# Reading a minibinder's interface with a peroxiredoxin

The starting design is a 75-residue minibinder with three helices, set against a thioredoxin-dependent peroxiredoxin, an enzyme that reduces peroxides. All structures and outcomes here are computed, and none has been tested by experiment.

Target sequence: MLEPGDKAPEFCLKGIDKKGKEGEFCLKDLIGGKKPLVLYFYPKDNTPGCTKEACDFRDNMNRITRLATVVGVSPDSVKSHQNFQKKHSLNFILLSDPDKEVLKAYGAWGEKKLYGKTREGVIRTTFIISPDGMIKKVWRNVKVKGHVDSVIEALKEI

Starting design: DSEIERLRRQLSRLQERAIARHLRYGGGMPHEEEDQRFVARQLRRIRRAQQAGDDEAVKRLLRELQARLRRVLRQ

Backbone model:
């Protein structure tokens, strides 16, 4: 399980920039020697919890943008991400991990208990990764309420 | 016995429907955390009642859990 002090696994994923333009995004470029990266993993576009989380990031971008770059990752397609970003006026990068390889590498895919039964799925997870590629903070099994505020406070302490 | 088995089969079908809905909508349904906690707690109570041989408690708790899941599915 990845912990603070571990090197963040490298990746390249297709996705969209904050203006909706398609591209390929690699970890090395996202952390490009400037600001920490907030990399968060969520289950599915246009669902209640995932929309609340994305909108919380959107609504607090004025507090975040000088501290970090924000990137969201889910198994959804690039087309889905474009629709999600447009529908909710999201203002940060969204990446597509349909094969779940990056989700698995970051421990954001695993068993969940749902109504007393076990299923596999995305584990809502957030990382802060410093520009040198090292993990500084991890939240696993994230509860959306209050989470973005916690991320901002952690960014102030790095 | 056979009534407990019937109630367990009905519960399993309700659980599967709730899971399918959760997966279709990606989580974050209204009251989801409370409902998940209730389900976990009730399953523990059912297990304890079964271990105690209290079949009437098992039936009652199974019906309560089914009622909650039916409410979840109506939302």
């Amino acid at each position: 399980m990845l912990e603070p002090g571990d090197k963040a696994p490298e990746f390249c994923l297709k996705g969209i920039d904050k203006k909706g333009k398609e591209g390929e995004f690699c970890l090395k470029d996202l952390i490009g020697g400037k600001k920490p990266l907030v990399l968060y993993f969520y289950p599915k576009d246009n669902t209640p919890g995932c929309t609340k989380e994305a909108c919380d990031f959107r609504d607090n971008m004025n507090r975040i943008t000088r501290l970090a770059t924000v990137v969201g990752v889910s198994p959804d397609s690039v087309k889905s991400h474009q629709n999600f970003q447009k529908k909710h006026s999201l203002n940060f990068i969204l990446l597509s991990d349909p094969d779940k390889e990056v989700l698995k590498a970051y421990g954001a895919w695993g068993e969940k208990k749902l109504y007393g039964k076990t299923r596999e799925g995305v584990i809502r997870t957030t990382f802060i990764i410093s520009p040198d590629g090292m993990i500084k903070k991890v939240w696993r099994n994230v509860k959306v309420k209050g989470h973005v505020d916690s991320v901002i406070e952690a960014l102030k302490e790095i | 016995d056979s009534e407990i088995e019937r109630l367990r089969r009905q519960l399993s079908r309700l659980q599967e429907r709730a899971i399918a809905r959760h997966l279709r909508y990606g989580g974050g349904m209204p009251h989801e955390e409370e409902d998940q906690r209730f389900v976990a707690r009730q399953l523990r109570r059912i297990r304890r009642a079964q271990q105690a041989g209290d079949d009437e408690a098992v039936k009652r708790l199974l019906r309560e859990l089914q009622a909650r899941l039916r409410r979840v599915l109506r939302q």

The binder gathers around target residues L114 to R119, two stretches of strand joined by a turn at Y115 and G116. All three binder helices touch target Y115. On helix 1, S12, Q15 and E16 face the target's K117, while I19 and H22 lie against its L114. On helix 2, L43 touches target G116 and E33 reaches target K143.

Each candidate carries one or more replacements in the binder and is compared with the baseline, the best design so far.

## 1. E33D

Binder E33, on helix 2, packs against target K143 and forms a salt bridge with it. Modelled in complex with the target, the E33D variant is seemingly no different as a binder, so the baseline stays.

Aspartate keeps both the packing and the salt bridge, and binder E32 gains a hydrogen bond to target Y115. The flexible lysine can probably accommodate an acid that is one carbon shorter.

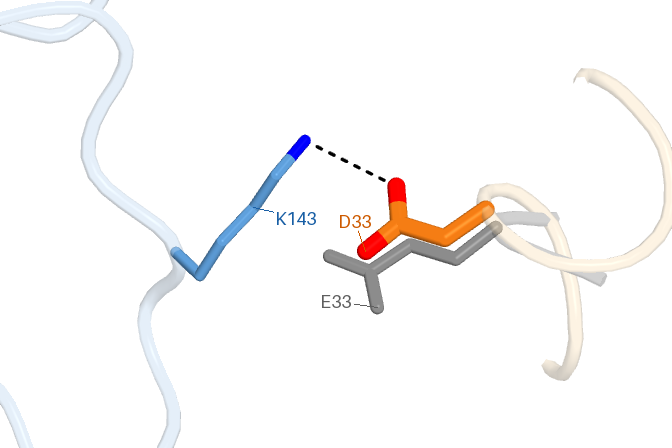
E33D beside target K143, with the old side chain in gray, the new one in orange and the target in blue. The close-ups each come from a single predicted structure, whose polar contacts are dashed; the discussion ignores those that don't recur across predictions.

## 2. L23R + Y25M

On helix 1, L23 only grazes target K44 and L114, and Y25 grazes target T47 and P48. With L23R + Y25M, the predicted hold on the target tightens, and this becomes the baseline.

R23 packs against target R119, despite their shared charge, and hydrogen-bonds to the backbone of target E120. M25 rests on target P48 and makes a backbone-to-backbone hydrogen bond with target G49. Turning glancing contacts into steady ones plausibly helps, though neither replacement can be credited alone.

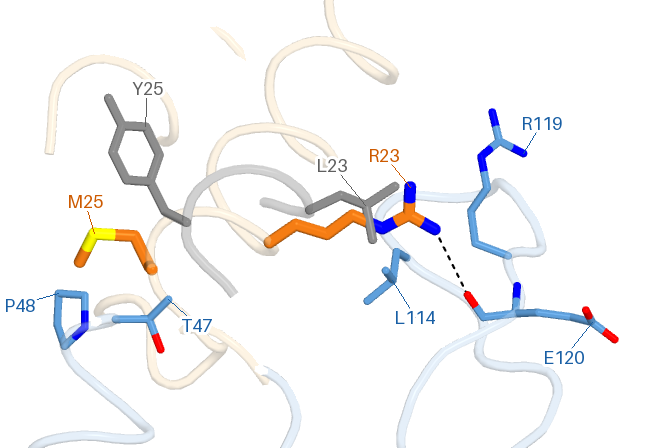
L23R + Y25M with target T47, P48, L114, R119 and E120.

## 3. E16D

E16, on helix 1, packs against target K117 and forms salt bridges with target K117 and R119. The thing to know about E16D is that it leaves the predicted interaction about as strong as before. It is not kept.

D16 gives up the packing but retains the salt bridges, suggesting that charge matters more here than side-chain length.

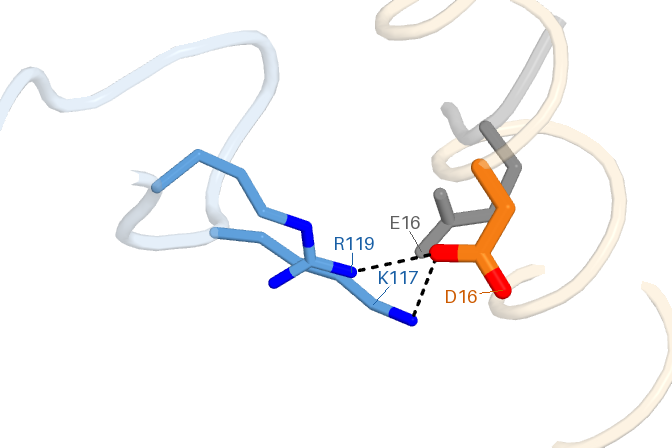
E16D with target K117 and R119.

## 4. R23K + Q36L

Binder R23 touches target R119 and the E120 backbone. Q36, on helix 2, packs against target L114 and Y115 and hydrogen-bonds to the Y115 backbone. The computed effect of R23K + Q36L is neutral, and the baseline stands.

K23 stays near target R119 but loses the packing and hydrogen bond, while L36 keeps only its packing. These hydrogen bonds may be dispensable, or offset by new contacts from binder I19 and E32 to target Y115.

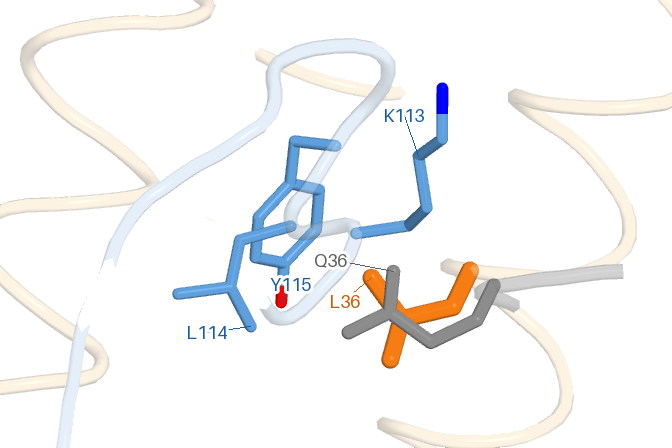
Q36L with target K113, L114 and Y115.

## 5. R23L + G28Y

R23L restores the original leucine where arginine meets target R119 and E120. G28, in the loop after helix 1, has no steady target contact. With R23L + G28Y in place, the target is predicted to be engaged about as well as by the baseline, which stays.

L23 makes only fleeting contacts, whereas Y28 lies against target P48, G49 and K52. A gain in the loop could balance a loss on the helix, or both changes could matter little.

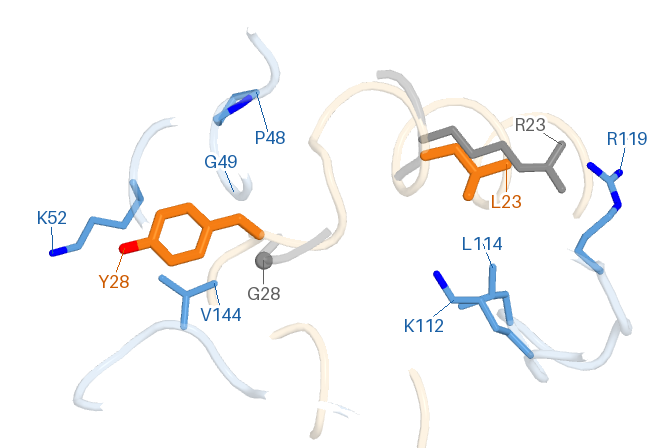
R23L + G28Y with target P48, G49, K52, L114 and R119.

## 6. Q36N + L69V

Binder Q36 contacts target L114 and Y115, and L69, on helix 3, also packs against that tyrosine. For Q36N + L69V, predicted affinity is maintained, and the pair is set aside.

N36 keeps the hydrogen bond to the target's Y115 backbone but loses its packing, and V69 makes no steady contact. Some trimming around the tyrosine appears tolerable, perhaps because other binder residues still surround it.

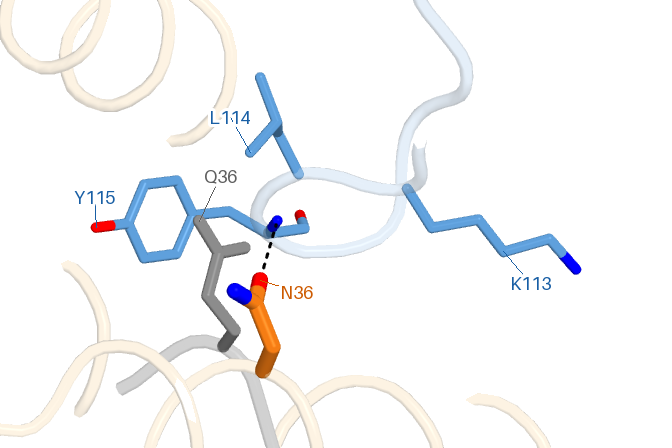
Q36N with target K113, L114 and Y115.

## 7. E16I + G27L

Binder E16 pairs with target K117 and R119, while G27, in the loop, brushes target G49. The modelled E16I + G27L variant is seemingly a weaker binder and is dropped.

I16 still packs against target K117 but cannot form salt bridges, and L27 adds no firm contact. Backbone hydrogen bonds also disappear between binder M25 and target G49, and between binder G26 and target R124. Lost charge pairing, a disturbed loop or both could be responsible.

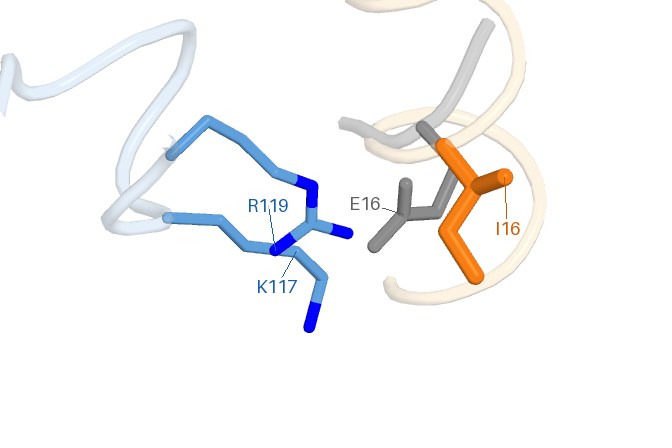
E16I with target K117 and R119.

## 8. R21L + G26S

R21, on helix 1, has no steady contact with the target. G26, in the loop, hydrogen-bonds through its backbone to target R124. With R21L + G26S, the computed grip tightens, giving a new baseline.

L21 likewise stays clear of the target. S26 keeps the R124 bond and adds hydrogen bonds to target T47 and the backbone of target G49 and C50. Binder I19, M29 and E32 also gain contacts with target Y115. A small hydroxyl seems well suited to the polar groups at the start of this target helix, although the pair does not isolate its effect.

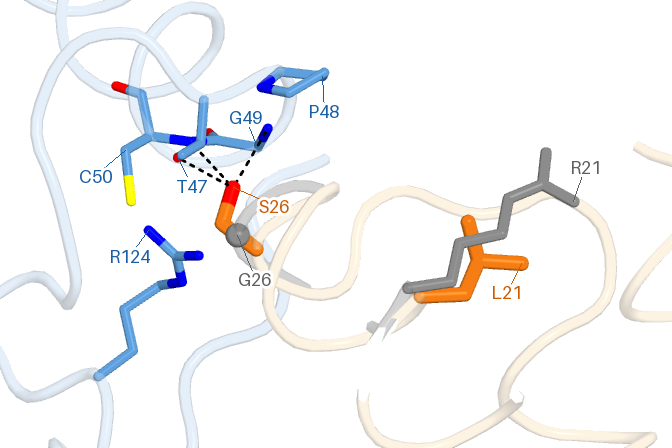
R21L + G26S with target T47, P48, G49, C50 and R124.

## 9. E16L + V39F

Binder E16 forms its salt bridges with target K117 and R119, and V39, on helix 2, packs against target Y115. E16L + V39F weakens the predicted interaction and is not carried forward.

F39 still touches the tyrosine and L16 still touches target K117, but the salt bridges at position 16 are gone. So are hydrogen bonds from binder S12 to target K117 and from binder R23 to target E120. Removing the acid again looks costly, though the bulky phenylalanine may contribute.

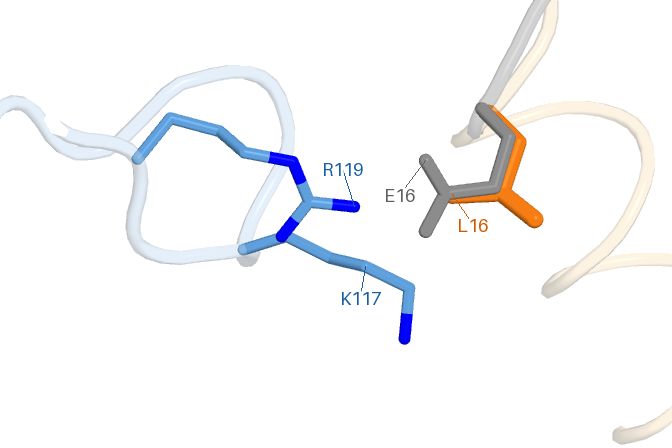
E16L with target K117 and R119.

## 10. Q15Y + M29S

Q15, on helix 1, hydrogen-bonds to the backbone of target Y115 and packs against target K117. M29, in the loop, rests on target Y115. Q15Y + M29S is computed to be strongly unfavorable, so the baseline stays.

The model cannot place this candidate reliably, so no new contacts can be read. A tyrosine may fit poorly where the slimmer glutamine meets the target backbone, and serine offers less packing surface than methionine.

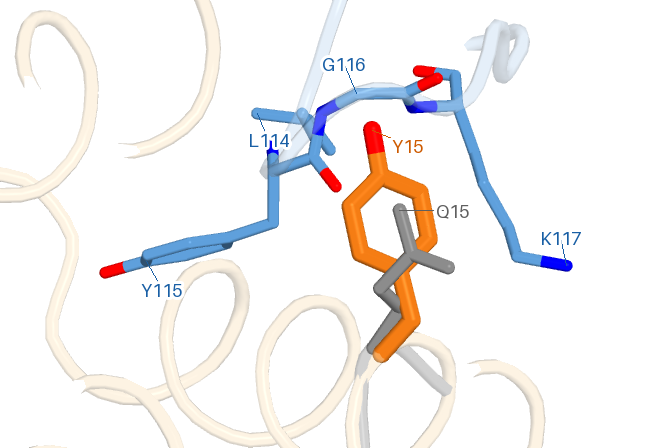
Q15Y, laid onto the earlier design's pose, with target L114, Y115, G116 and K117.

## 11. Q15L + M25R

Binder Q15 holds the target's Y115 backbone and K117, while M25 meets target P48 and G49. With Q15L + M25R in place, the target is predicted to be engaged far worse than by the baseline, and the pair is discarded.

R25 preserves the methionine's contacts. L15, which has no side-chain hydrogen-bonding group, only skims the target, and binder S12 and E16 lose their hold on target K117. This points toward position 15, without clearing the arginine.

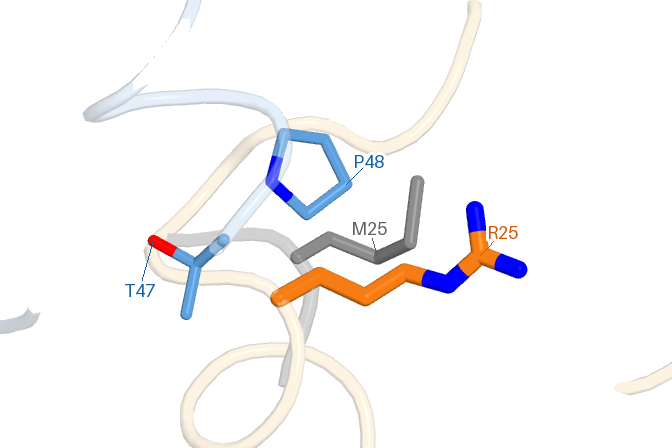
M25R with target T47 and P48.

## 12. E32M + D35L

On helix 2, E32 hydrogen-bonds to target Y115 and D35 grazes it. Predicted affinity worsens with E32M + D35L, and the baseline is unchanged.

Both new side chains pack against the tyrosine, and binder H22 gains contact with it. However, the E32 hydrogen bond is gone, binder I19 leaves the ring, and binder S26 loses its bonds to the target's G49 and C50 backbone. The added hydrophobic contact may come at the expense of the loop's fit.

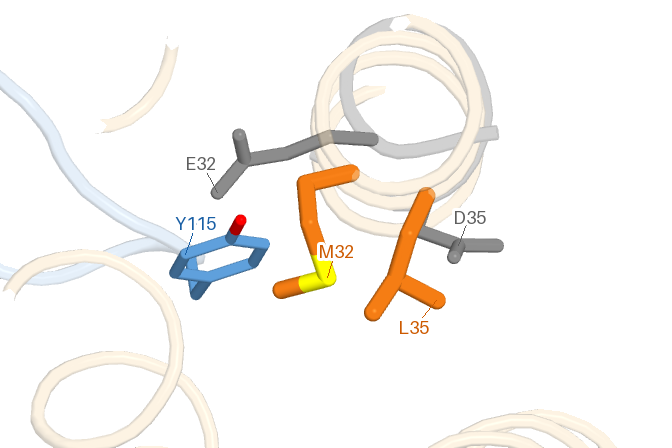
E32M + D35L with target Y115.

## 13. S26G

Binder S26 hydrogen-bonds to target T47, G49, C50 and R124. This replacement restores glycine while leaving binder L21 in place. In the model, the S26G variant is seemingly a weaker binder, so serine stays.

Of those bonds, only the backbone link to R124 survives. Binder I19, M29 and E32 also lose contact with target Y115. This single change isolates the serine's value, which probably comes from its hydroxyl anchoring the loop.

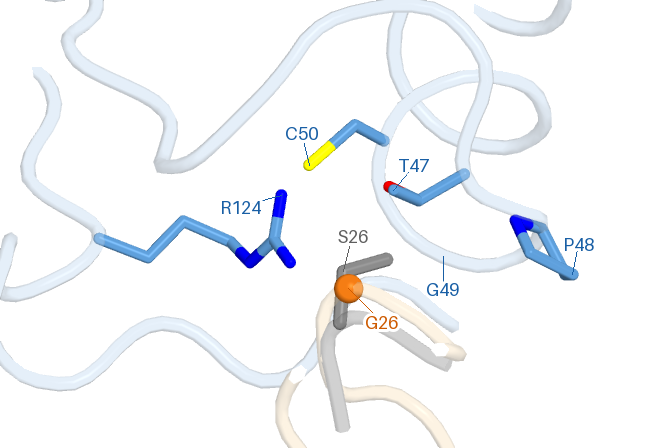
S26G with target T47, P48, G49, C50 and R124.

## 14. Q15H + M25V

Binder Q15 sits against target Y115 and K117, and M25 against target P48 and G49. With Q15H + M25V, the predicted hold loosens greatly, and neither replacement is kept.

No trustworthy bound arrangement emerges. Histidine can form hydrogen bonds, but its ring may not reproduce glutamine's geometry, and valine is less comfortable in a helix than methionine. Either could contribute.

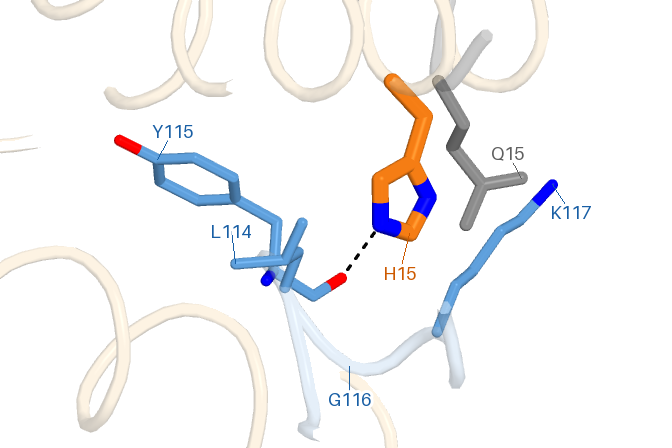
Q15H with target L114, Y115, G116 and K117.

## 15. E16Q + A18E

Binder E16 pairs with target K117 and R119, and nearby A18 packs against target Y115. E16Q + A18E sharply weakens the predicted interaction and is dropped.

The binder's position is too uncertain to assign contacts. Glutamine keeps glutamate's shape but removes its charge, while E18 puts a larger, charged group where a methyl met the aromatic ring. Both are plausible liabilities.

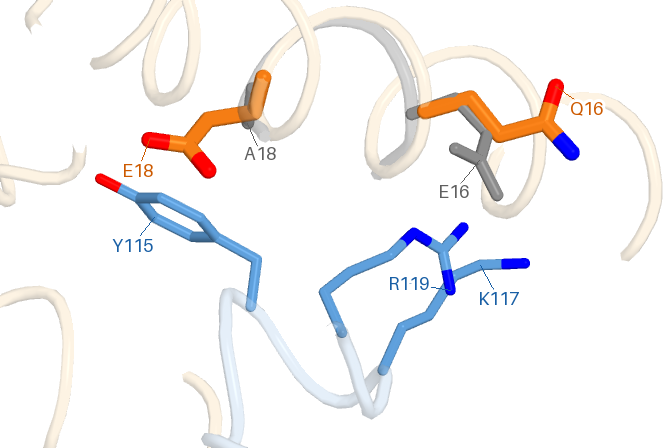
E16Q + A18E, laid onto the earlier design's pose, with target Y115, K117 and R119.

## 16. H22I + M25D

On helix 1, H22 packs against target L114, and M25 contacts target P48 and G49. The computed effect of H22I + M25D is strongly unfavorable, and the baseline holds.

I22 touches target Y115 instead of L114, D25 keeps the methionine's contacts, and binder M29 and E32 lose theirs with the tyrosine. These shifts do not readily explain so large a drop. An acid may be a poor partner for the nonpolar proline ring.

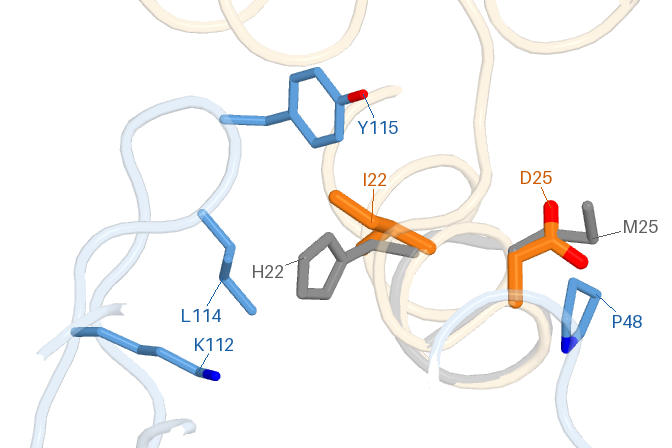
H22I + M25D with target P48, K112, L114 and Y115.

## 17. G28N

Binder G28, in the loop, makes no steady contact with the target. With G28N in place, the target is predicted to be engaged better than by the baseline, and this candidate takes over.

N28 packs against target P48 and G49, while binder M29 leaves target Y115. A compact side chain probably extends the patch beside binder S26. The earlier tyrosine reached this surface too, but its effect was mixed with that of R23L.

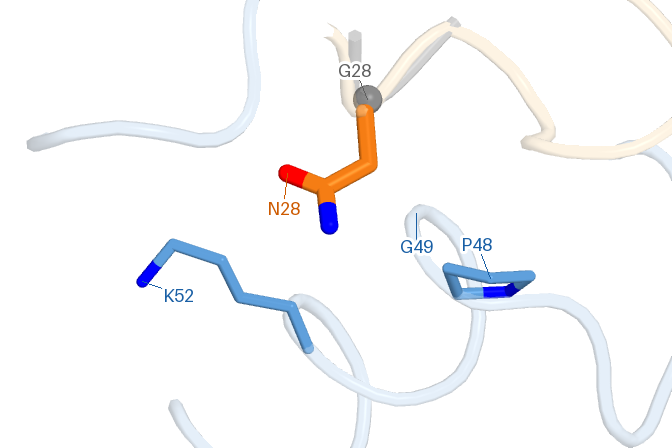
G28N with target P48, G49 and K52.

## 18. Q15L + S26A

Binder Q15 hydrogen-bonds to the target's Y115 backbone, and S26 to target T47, G49, C50 and R124. Predicted affinity falls steeply with Q15L + S26A, so the baseline stays.

L15 only brushes the tyrosine, and A26 retains just the backbone bond to target R124. Binder S12 and E16 also lose contacts with target K117. Polar anchors are removed from two separate patches at once, which likely accounts for the size of the loss.

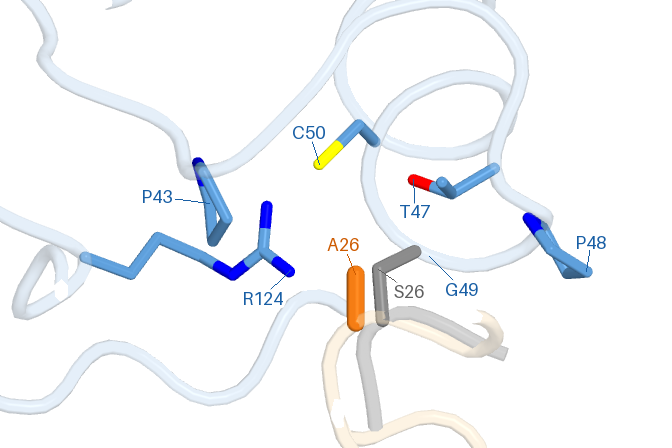
S26A with target P43, T47, P48, G49, C50 and R124.

## 19. N28D

Binder N28 packs against target P48 and G49. Modelled with the target, the N28D variant is seemingly no different as a binder, and asparagine is retained.

D28 keeps the P48 contact, loses G49, and gains packing and a salt bridge with target K52. The exchange may simply balance out, since charge pairs exposed to water often add little.

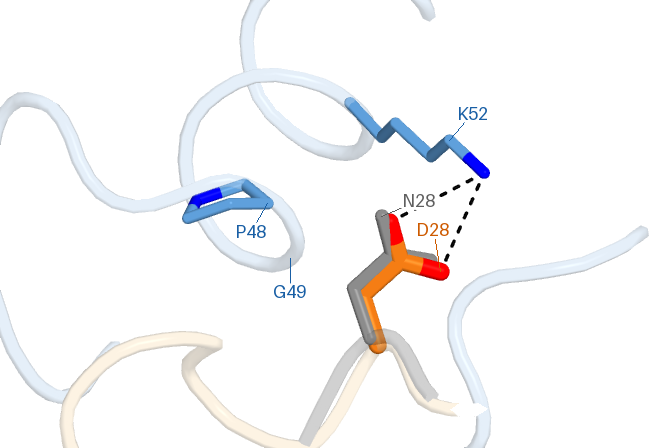
N28D with target P48, G49 and K52.

## The final design and what the target wants

The best design is candidate 17, which carries R21L + L23R + Y25M + G26S + G28N. It is predicted to bind far better than the start, with a confidently modelled interface.

Final design: DSEIERLRRQLSRLQERAIALHRRMSGNMPHEEEDQRFVARQLRRIRRAQQAGDDEAVKRLLRELQARLRRVLRQ

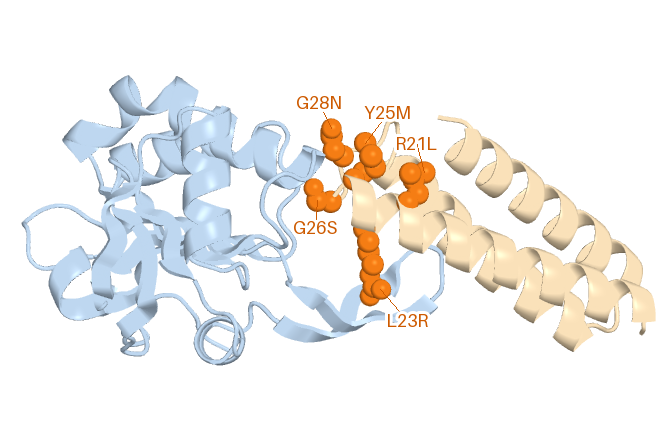
The whole final complex, with the target in pale blue, the binder in pale orange and side chains that differ from the start as orange spheres.

The predictions favor a binder that holds two patches. At the target's L114 to R119 stretch, they favor glutamine at binder position 15 to meet the Y115 backbone, and an acid at 16, glutamate or aspartate, to pair with K117 and R119. Every candidate that replaces Q15 or removes that charge fares worse, though each also carries a second replacement. Binder A18, I19, V39, L69 and V72 supply nonpolar packing around target Y115, and H22 covers target L114.

At the target's T47 to C50 patch, the predictions favor serine at binder position 26 for hydrogen bonding and a compact asparagine or aspartate at 28 for packing against P48. These preferences rest on single replacements. Methionine at 25 is also favored, on less direct evidence. Binder positions 23, 33, 36 and 69 tolerate the alternatives tried, and L21 has no demonstrated role.

The models argue against trading the polar anchors for hydrophobic side chains, placing a charge at binder position 18 or 25, or adding hydrophobic bulk around target Y115. These cautions come from paired replacements, but they share a lesson: a new contact is worth judging by what happens to the rest of the interface.